Substitutions in a minibinder against sarcosine oxidase subunit gamma

The binder covered a surface of sarcosine oxidase subunit gamma formed mainly by two loops, flanked by a helix and a strand. The loops offered backbone for hydrogen bonding and small nonpolar patches for packing.

Target sequence: MVRDYNNRHALDQKLRGTPKPAHVDHLEVGHWQAIATVLAHAGLDAAVQRALSSTPDLSLRYCGPGEWLVVSQVDTPVGLMRRLDMLCGTQAHVIDQSDGRVLLRLSGPSARQILAKGIGVDLHPAAFALGGSTNVLCGHIAINLSRTGEDIFELIVSRSFAESLFEDVMTMGRPFDLSAAFSE

Starting binder, a helical protein of 90 residues: MSEEERVKEFKEALKEFKKIVKKLRKKGKKDIQDILRNAKSRKVYRKILELAIELPIEELEKIIKETDDPFVKPILESLLKALKNSEKNQ

Co-folded model of the target and the binder:
């Protein structure tokens, strides 16, 4: 089920048939994705990173020294664990996070202004590179923050804090008419 | 399923994936993660992954050599690299 929090839909009907506007701020809540933590054994950070980085259908998210989150849109949780074991099972601990984590995807021209209300790191494009990822706090909630497109950020959070994070981001986005939906 | 049947099914799935990728890239999708947000592309890609694991390394190498699509070829090369790495660990 998809929910749309955008209250401007009556005026948007007049824009039907025009090119998709670049000025829509949107929060997509991941319906299902396989997510895992990878923890490199001592001294093997570089080898593990190389193995994970060579697999473009897996999305790699840096969390800290020797630690990554891996996101797959194509694997089941069991399938992802098996594939990561094949890639780096002798070099790292692999931990299924698919039931324990939620992914939120924030896109739009105001994404940085919205996130800046709760996140203290510099989100300017020169400071936060495309493909960059880091663990940060949003308010008091720990997240992994990734820049996956020009104006696209993905937030990974524990399931227990996912609703609170969602509500916080929607509140931060209220001045920008942030809409939200669940993914397909 | 025979090796010949698996190769045929892999090539058919790859042909379908190329068509989906071409269509989605014309709509502005730029990378594999954007492509895989489409449900049909994910379904076809999953079949490619399942079949690739069952192919002999030599057959996968041959198919990659014959692939000229600049978007799809690097994806297949990464799968080959992962499968070769798994063989070393076995």
């Amino acid at each position: 089920m998809v929910r749309d929090y955008n209250n401007r839909h009556a005026l948007d009907q007049k824009l039907r048939g025009t090119p998709k506007p670049a000025h829509v701020d949107h929060l997509e809540v991941g319906h299902w994705q396989a997510i895992a933590t990878v923890l490199a054994h001592a001294g093997l950070d570089a080898a593990v990173q190389r193995a994970l980085s060579s697999t473009p259908d897996l999305s790699l998210r840096y969390c800290g020294p020797g630690e990554w989150l891996v996101v797959s849109q194509v694997d089941t949780p069991v399938g992802l664990m098996r594939r990561l074991d094949m890639l780096c099972g002798t070099q790292a601990h692999v931990i299924d996070q698919s039931d324990g984590r939620v992914l939120l995807r924030l896109s739009g021209p105001s994404a940085r202004q919205i996130l800046a209300k709760g996140i203290g790191v510099d989100l300017h494009p020169a400071a936060f590179a495309l493909g960059g990822s880091t663990n940060v706090l949003c308010g008091h909630i720990a997240i992994n923050l990734s820049r996956t497109g020009e104006d696209i950020f993905e937030l990974i959070v524990s399931r227990s804090f996912a609703e609170s994070l969602f509500e916080d981001v929607m509140t931060m986005g209220r001045p920008f008419d942030l809409s939200a939906a669940f993914s397909e | 399923m025979s090796e010949e049947e698996r190769v045929k099914e892999f090539k058919e799935a790859l042909k379908e994936f190329k068509k989906i990728v071409k269509k989605l890239r014309k709509k502005g999708k730029k990378d594999i993660q954007d492509i895989l947000r489409n449900a049909k592309s994910r379904k076809v890609y999953r079949k490619i992954l399942e079949l690739a694991i069952e192919l002999p390394i030599e057959e996968l190498e041959k198919i990659i050599k014959e692939t000229d699509d600049p978007f799809v070829k690097p994806i297949l090369e990464s799968l080959l690299k992962a499968l070769k790495n798994s063989e070393k660990n076995q």

One target loop carried P56 and D57, the other Q73 and V74. All structures and outcomes here were computed by structure prediction, and none came from an assay. Each variant was made from the working design, the best binder so far, and its substitutions were carried forward only where stated.

1. L36K replaced a leucine in binder helix 2 that lay against target D57, Q73 and V74. In summary, the prediction was a large setback. No reliable pose emerged, perhaps because a charged lysine was costly to bury between the loops.

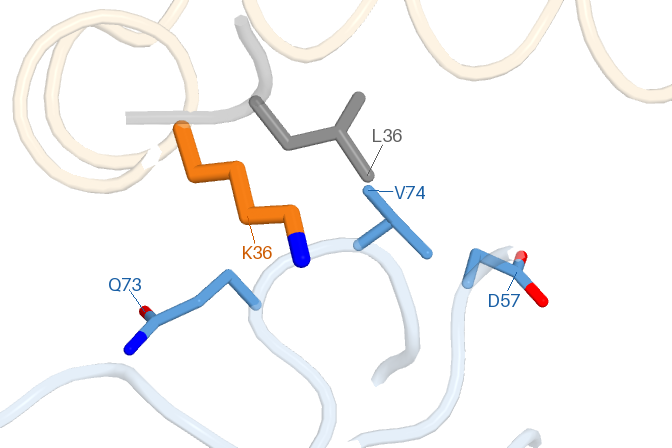
Binder substitution L36K near target D57, Q73 and V74, with the old side chain gray, the new one orange and target residues blue. In every panel, a dashed line is a polar contact in that particular model; some don't hold up in repeat predictions, and the text doesn't count them.

2. Q33T and R37T both altered helix 2. Binder Q33 had hydrogen-bonded to target Q73 and the backbone of P56 and D57, while R37 rested against the like-charged target R105. Adding the pair was expected to make binding much weaker. The binder could not be placed confidently; threonine may have been too short to bridge the loops, though neither substitution was tested alone.

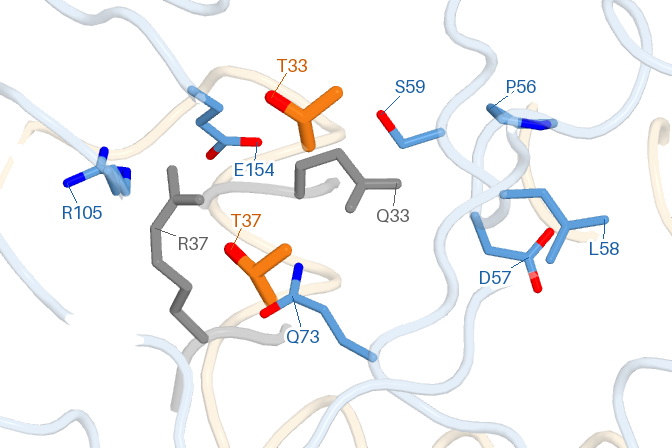
Q33T and R37T overlaid on the earlier pose, near target P56, D57, Q73 and R105.

3. Q33M and R37K replaced the same loop-bridging glutamine and the arginine beside target R105. The predicted affinity trailed far behind the working design's. M33 lay against target D57 and S59 without hydrogen bonds, and K37 only grazed target Q73. Losing the glutamine amide was a plausible cause, although the lysine may have contributed.

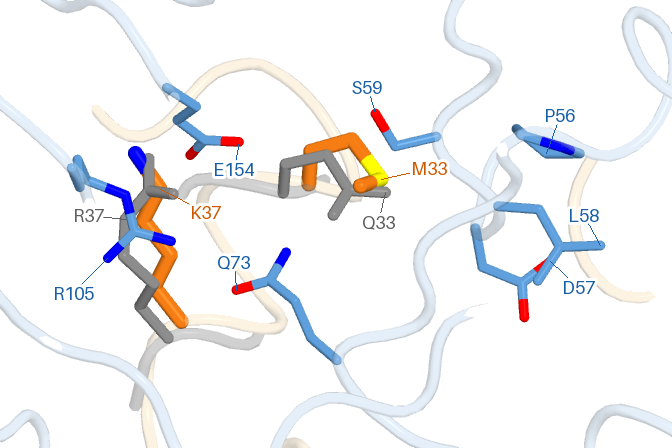
Q33M and R37K with target P56, D57, S59, Q73 and R105.

4. L36M changed the leucine between the target loops, and L49H a helix 3 leucine touching target V74. Checked in silico, the pair looked like a severe downgrade. Without a dependable pose, the loss could not be traced to either the flexible methionine or the more polar histidine.

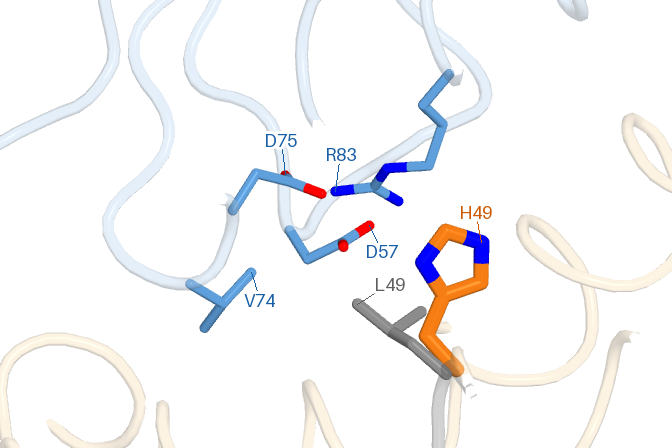
L49H overlaid on the earlier pose, near target V74, D75 and R83.

5. A39K and E54D lay in helix 3, where A39 had brushed target E184 and E54 had no steady partner. In silico, affinity improved, and this variant became the working design. Neither new residue held a steady contact, but binder S78 moved from target P56 to pack against and hydrogen-bond with T55. The benefit may therefore have been indirect.

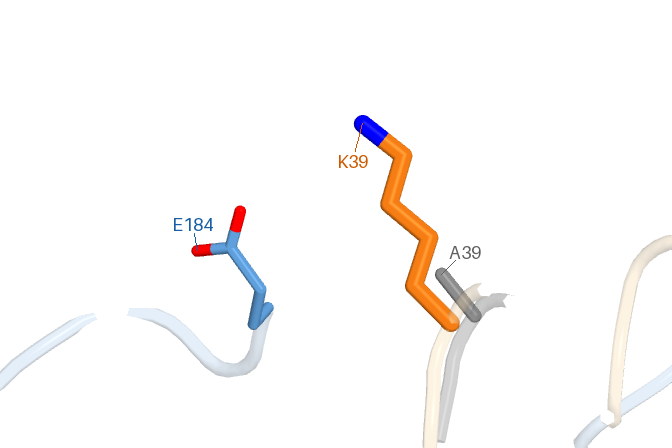
A39K beside target E184.

6. I32F and R37D changed helix 2, where I32 had covered target P56 and D57, and R37 now formed a salt bridge with target E28 while touching R105. Due to the pair, the modelled interaction was badly undermined. F32 kept the same partners, and D37 bonded to target Q73 and R105. These gains apparently failed to offset losing the E28 bridge, binder R46's packing against target V74 and the S78 hydrogen bond.

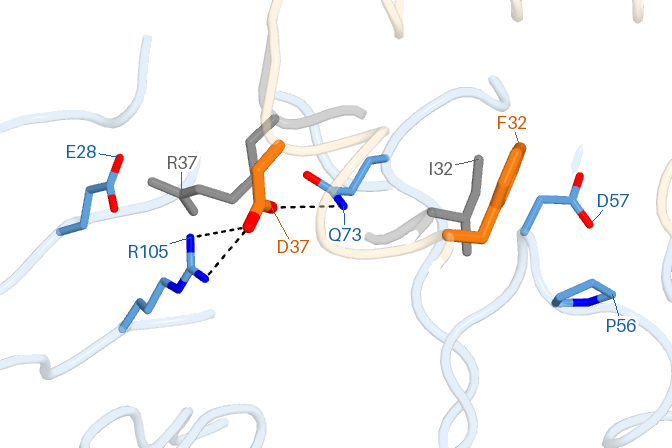
I32F and R37D with target E28, P56, D57, Q73 and R105.

7. L49V shortened the helix 3 leucine, which now touched target V74 and R83. The computed verdict was a setback. V49 reached R83 but not V74, and binder S78 slipped from target T55 back to P56. Valine was probably too short to span the patch.

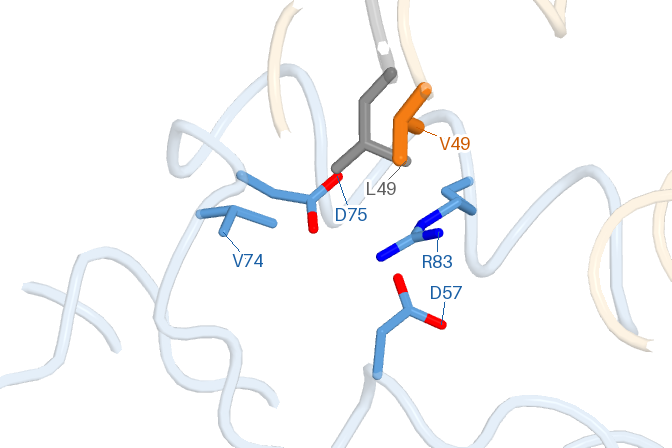
L49V with target D57, V74, D75 and R83.

8. R37E reversed the charge paired with target E28, while Y45D replaced a helix 3 tyrosine that hydrogen-bonded to target D57 and lay across D57 and V74. Adding both was predicted to weaken binding greatly. No confident placement resulted. Repulsion from the target's two acids, or loss of the ring's packing, could have been responsible.

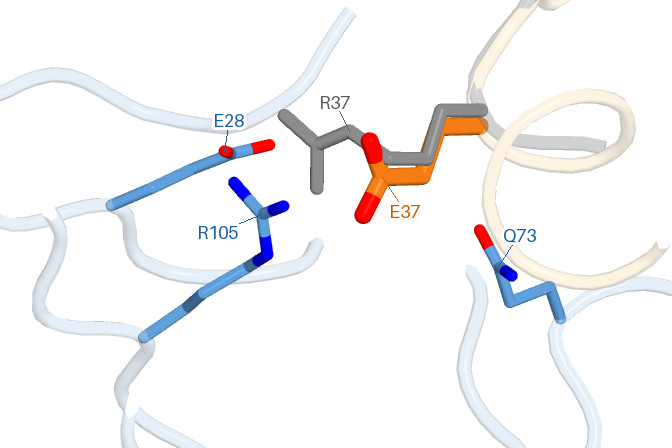
R37E overlaid on the earlier pose, near target E28, Q73 and R105.

9. Y45F removed only the hydroxyl of that tyrosine, its hydrogen-bonding link to target D57. The predicted affinity roughly equalled the working design's. F45 still covered target D57 and V74, although binder R46 lost a bond to the target Q73 backbone. The hydroxyl thus seemed dispensable while the ring remained.

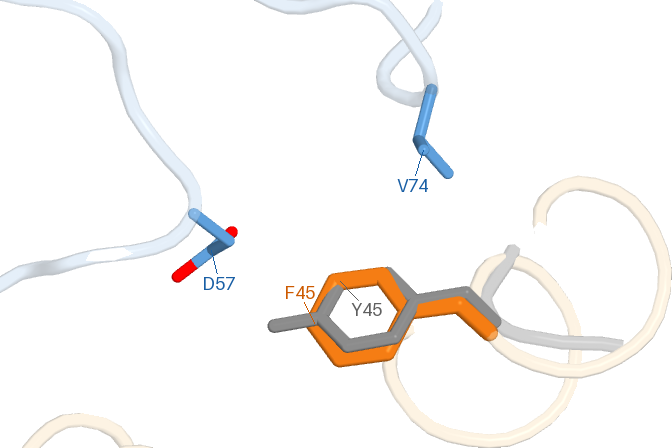
Y45F with target D57 and V74.

10. L36F put an aromatic ring where leucine had nestled against target D57, Q73 and V74. On computational checking, it appeared a major downgrade. The pose was uncertain, suggesting that this site required leucine's shape as well as its nonpolar character.

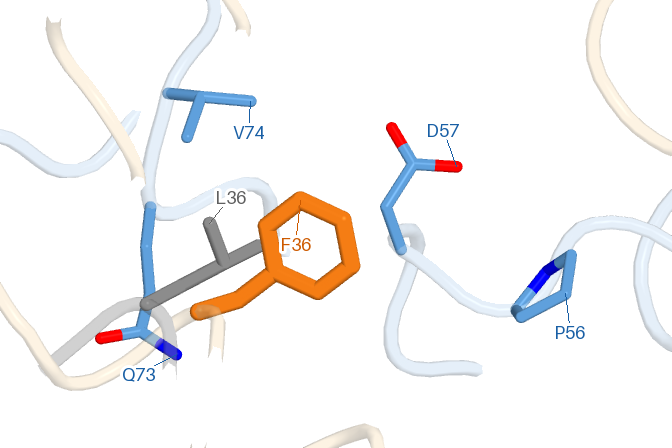
L36F overlaid on the earlier pose, near target P56, D57, Q73 and V74.

11. P74K and A82V altered binder helix 5, where P74 had grazed target P56 and A82 had touched target L87. In silico, affinity was about on par with the working design. K74 found no lasting partner, V82 leaned on target M86, and binder S78 lost its hydrogen bond to target T55. One nonpolar contact seemingly stood in for another.

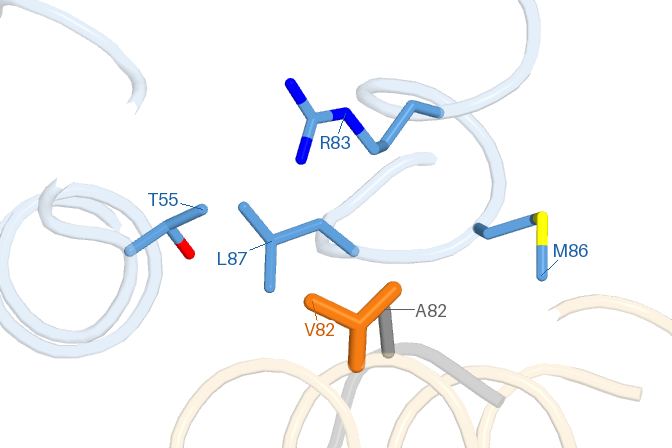
A82V with target T55, R83, M86 and L87.

12. R42K and L49Q changed helix 3. R42 had touched target Q73 and V74 and bonded to the E184 backbone, while L49 spanned target V74 and R83. With both, the predicted interaction was severely undermined. K42 kept the packing but not the bond, Q49 made only glancing contacts, and binder Q33 lost its bonds to target Q73. These losses probably outweighed a new salt bridge from binder D34 to target R105.

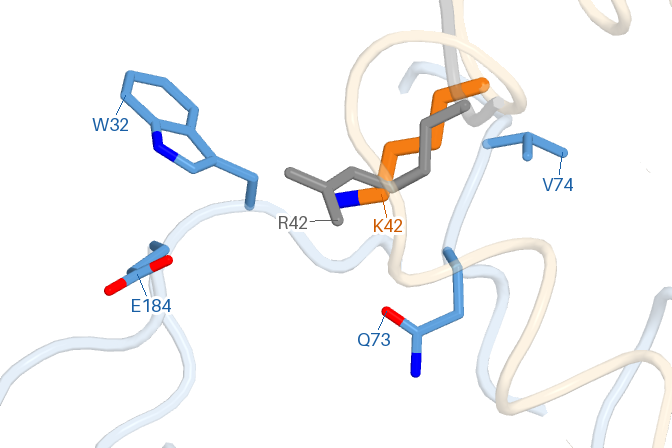
R42K with target W32, Q73, V74 and E184.

13. I32Q placed a polar amide in helix 2, where isoleucine had covered target P56 and D57. The prediction amounted to a large setback. No trustworthy pose was found, possibly because the proline ring needed a nonpolar partner.

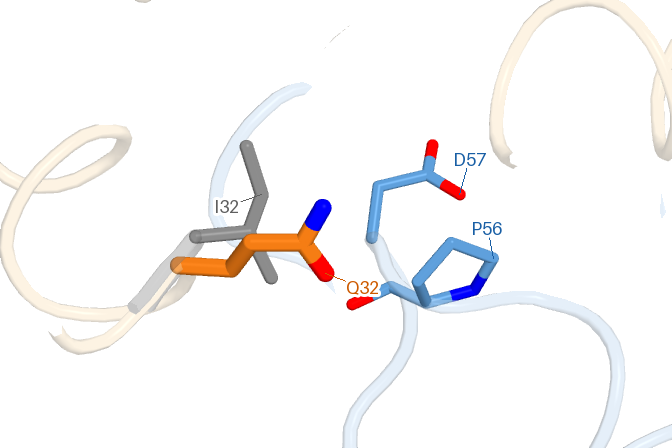
I32Q with target P56 and D57.

14. L49R put a long, charged side chain in place of the leucine against target V74 and R83. Adding it was expected to make binding far weaker. R49 formed a salt bridge with target D75 but sat near the positive R83, and binder I32 and Q33 lost contacts with target D57. Repulsion and disturbed packing likely cost more than new contacts, including binder D34's bridge to target R105, returned.

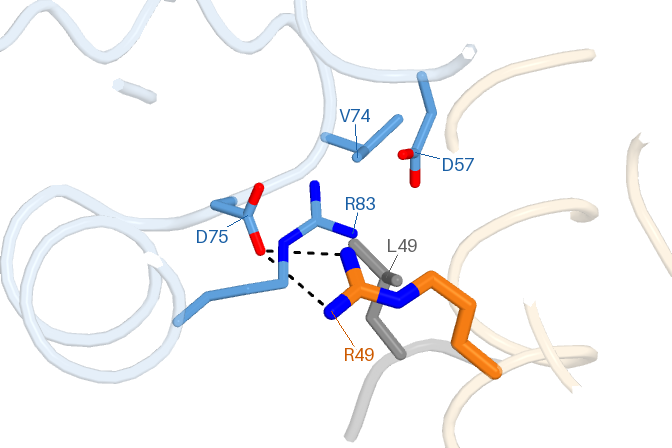
L49R with target D57, V74, D75 and R83.

15. I75T replaced a helix 5 isoleucine that scarcely reached target P56. Its predicted affinity exceeded that of the working design, and the substitution was carried forward. T75 hydrogen-bonded to target D57, which binder Y45 ceased to do. Binder P74 settled against target P56, and binder R42 shifted from target V74 to W32. The small hydroxyl side chain apparently turned a marginal position into a useful polar contact.

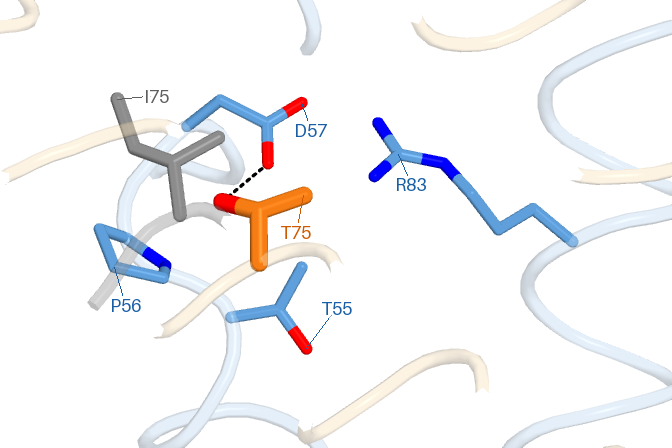
I75T with target T55, P56, D57 and R83.

16. R46Q changed a helix 3 arginine that touched target V74 and bonded to its backbone, and L79F a helix 5 leucine that skimmed target M86. Checked in silico, the pair looked like a downgrade. Q46 kept both contacts and F79 reached target R83, while binder R37 traded target E28 for E154. The contacts did not clearly explain the decline.

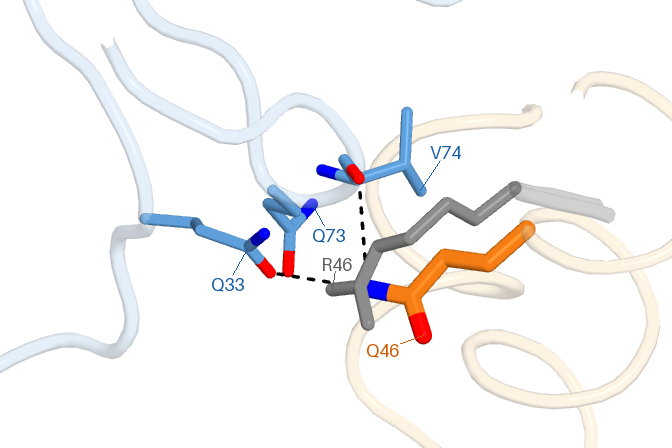
R46Q with target Q73 and V74.

17. R37K replaced the arginine that bridged to target E28 and rested on R105, and K39Q the lysine that brushed target E184. In silico, affinity declined relative to the working design. Q39 still grazed E184, whereas K37 stayed near R105 without the bridge or the packing. Uncompensated repulsion was a likely factor, though the substitutions were not separated.

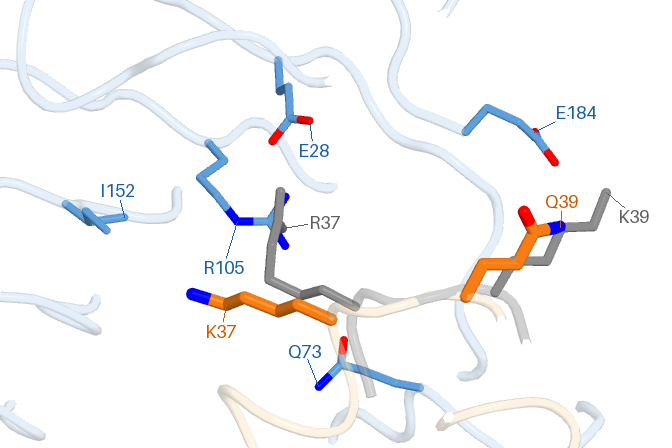
R37K and K39Q with target E28, R105 and E184.

18. D54Q neutralized a helix 3 aspartate that by now formed a salt bridge with target R82, and F71G removed a helix 5 ring that lightly touched target P56. The modelled interaction was essentially undisturbed. Neither new residue kept a steady contact, but binder T75 gained packing against target T55 and D57. The bridge was probably either minor or compensated.

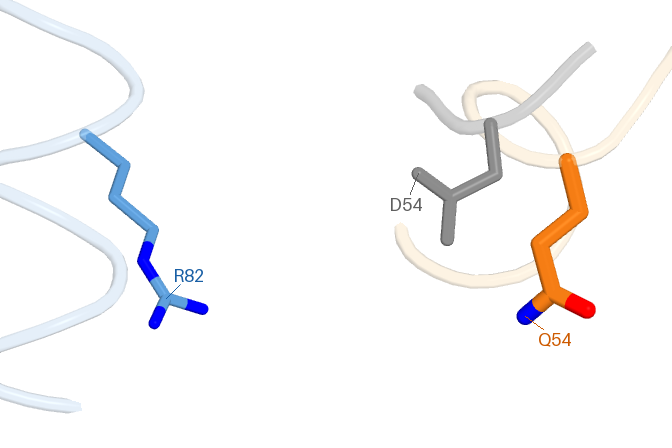
D54Q beside target R82.

The best design overall was variant 15, which carried A39K, E54D and I75T. It was predicted to bind better than the starting binder, with a confidently modelled interface.

Final sequence: MSEEERVKEFKEALKEFKKIVKKLRKKGKKDIQDILRNKKSRKVYRKILELAIDLPIEELEKIIKETDDPFVKPTLESLLKALKNSEKNQ

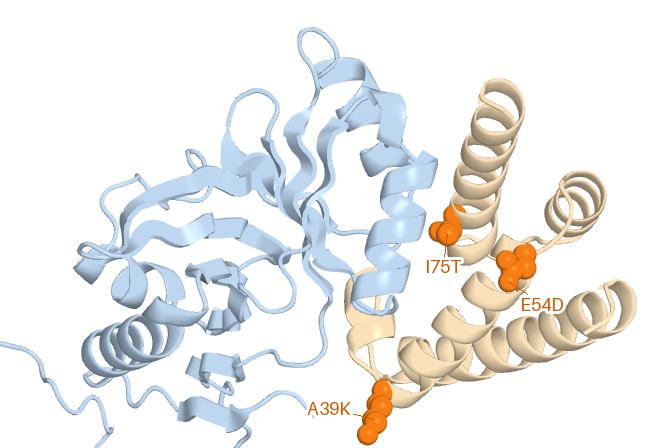
The whole final complex, with the target pale blue, the binder pale orange and the side chains that differ from the start as orange spheres.

The predictions favored a binder that fitted closely over the two target loops. In helix 2, this meant nonpolar I32 on target P56, leucine at 36 against target Q73 and V74, and probably the Q33 amide linking the loops and R37 reaching target E28, although those two were changed only alongside other residues. In helix 3, either tyrosine or phenylalanine served at 45, R42 and R46 lined the target loop at Q73 and V74, and leucine was preferred at 49, though it was not among the final design's main contacts. In helix 5, the small hydroxyl residues T75 and S78 suited the target stretch from S54 to D57, while nonpolar A82 and L83 met the patch formed by target M86 and L87.

Binder positions 54, 71, 74 and 82 tolerated the paired changes tried. The predictions disfavored charge or an aromatic ring at 36, a polar amide at 32, a shorter or positively charged residue at 49, and new salt bridges gained at the expense of contacts with the loops.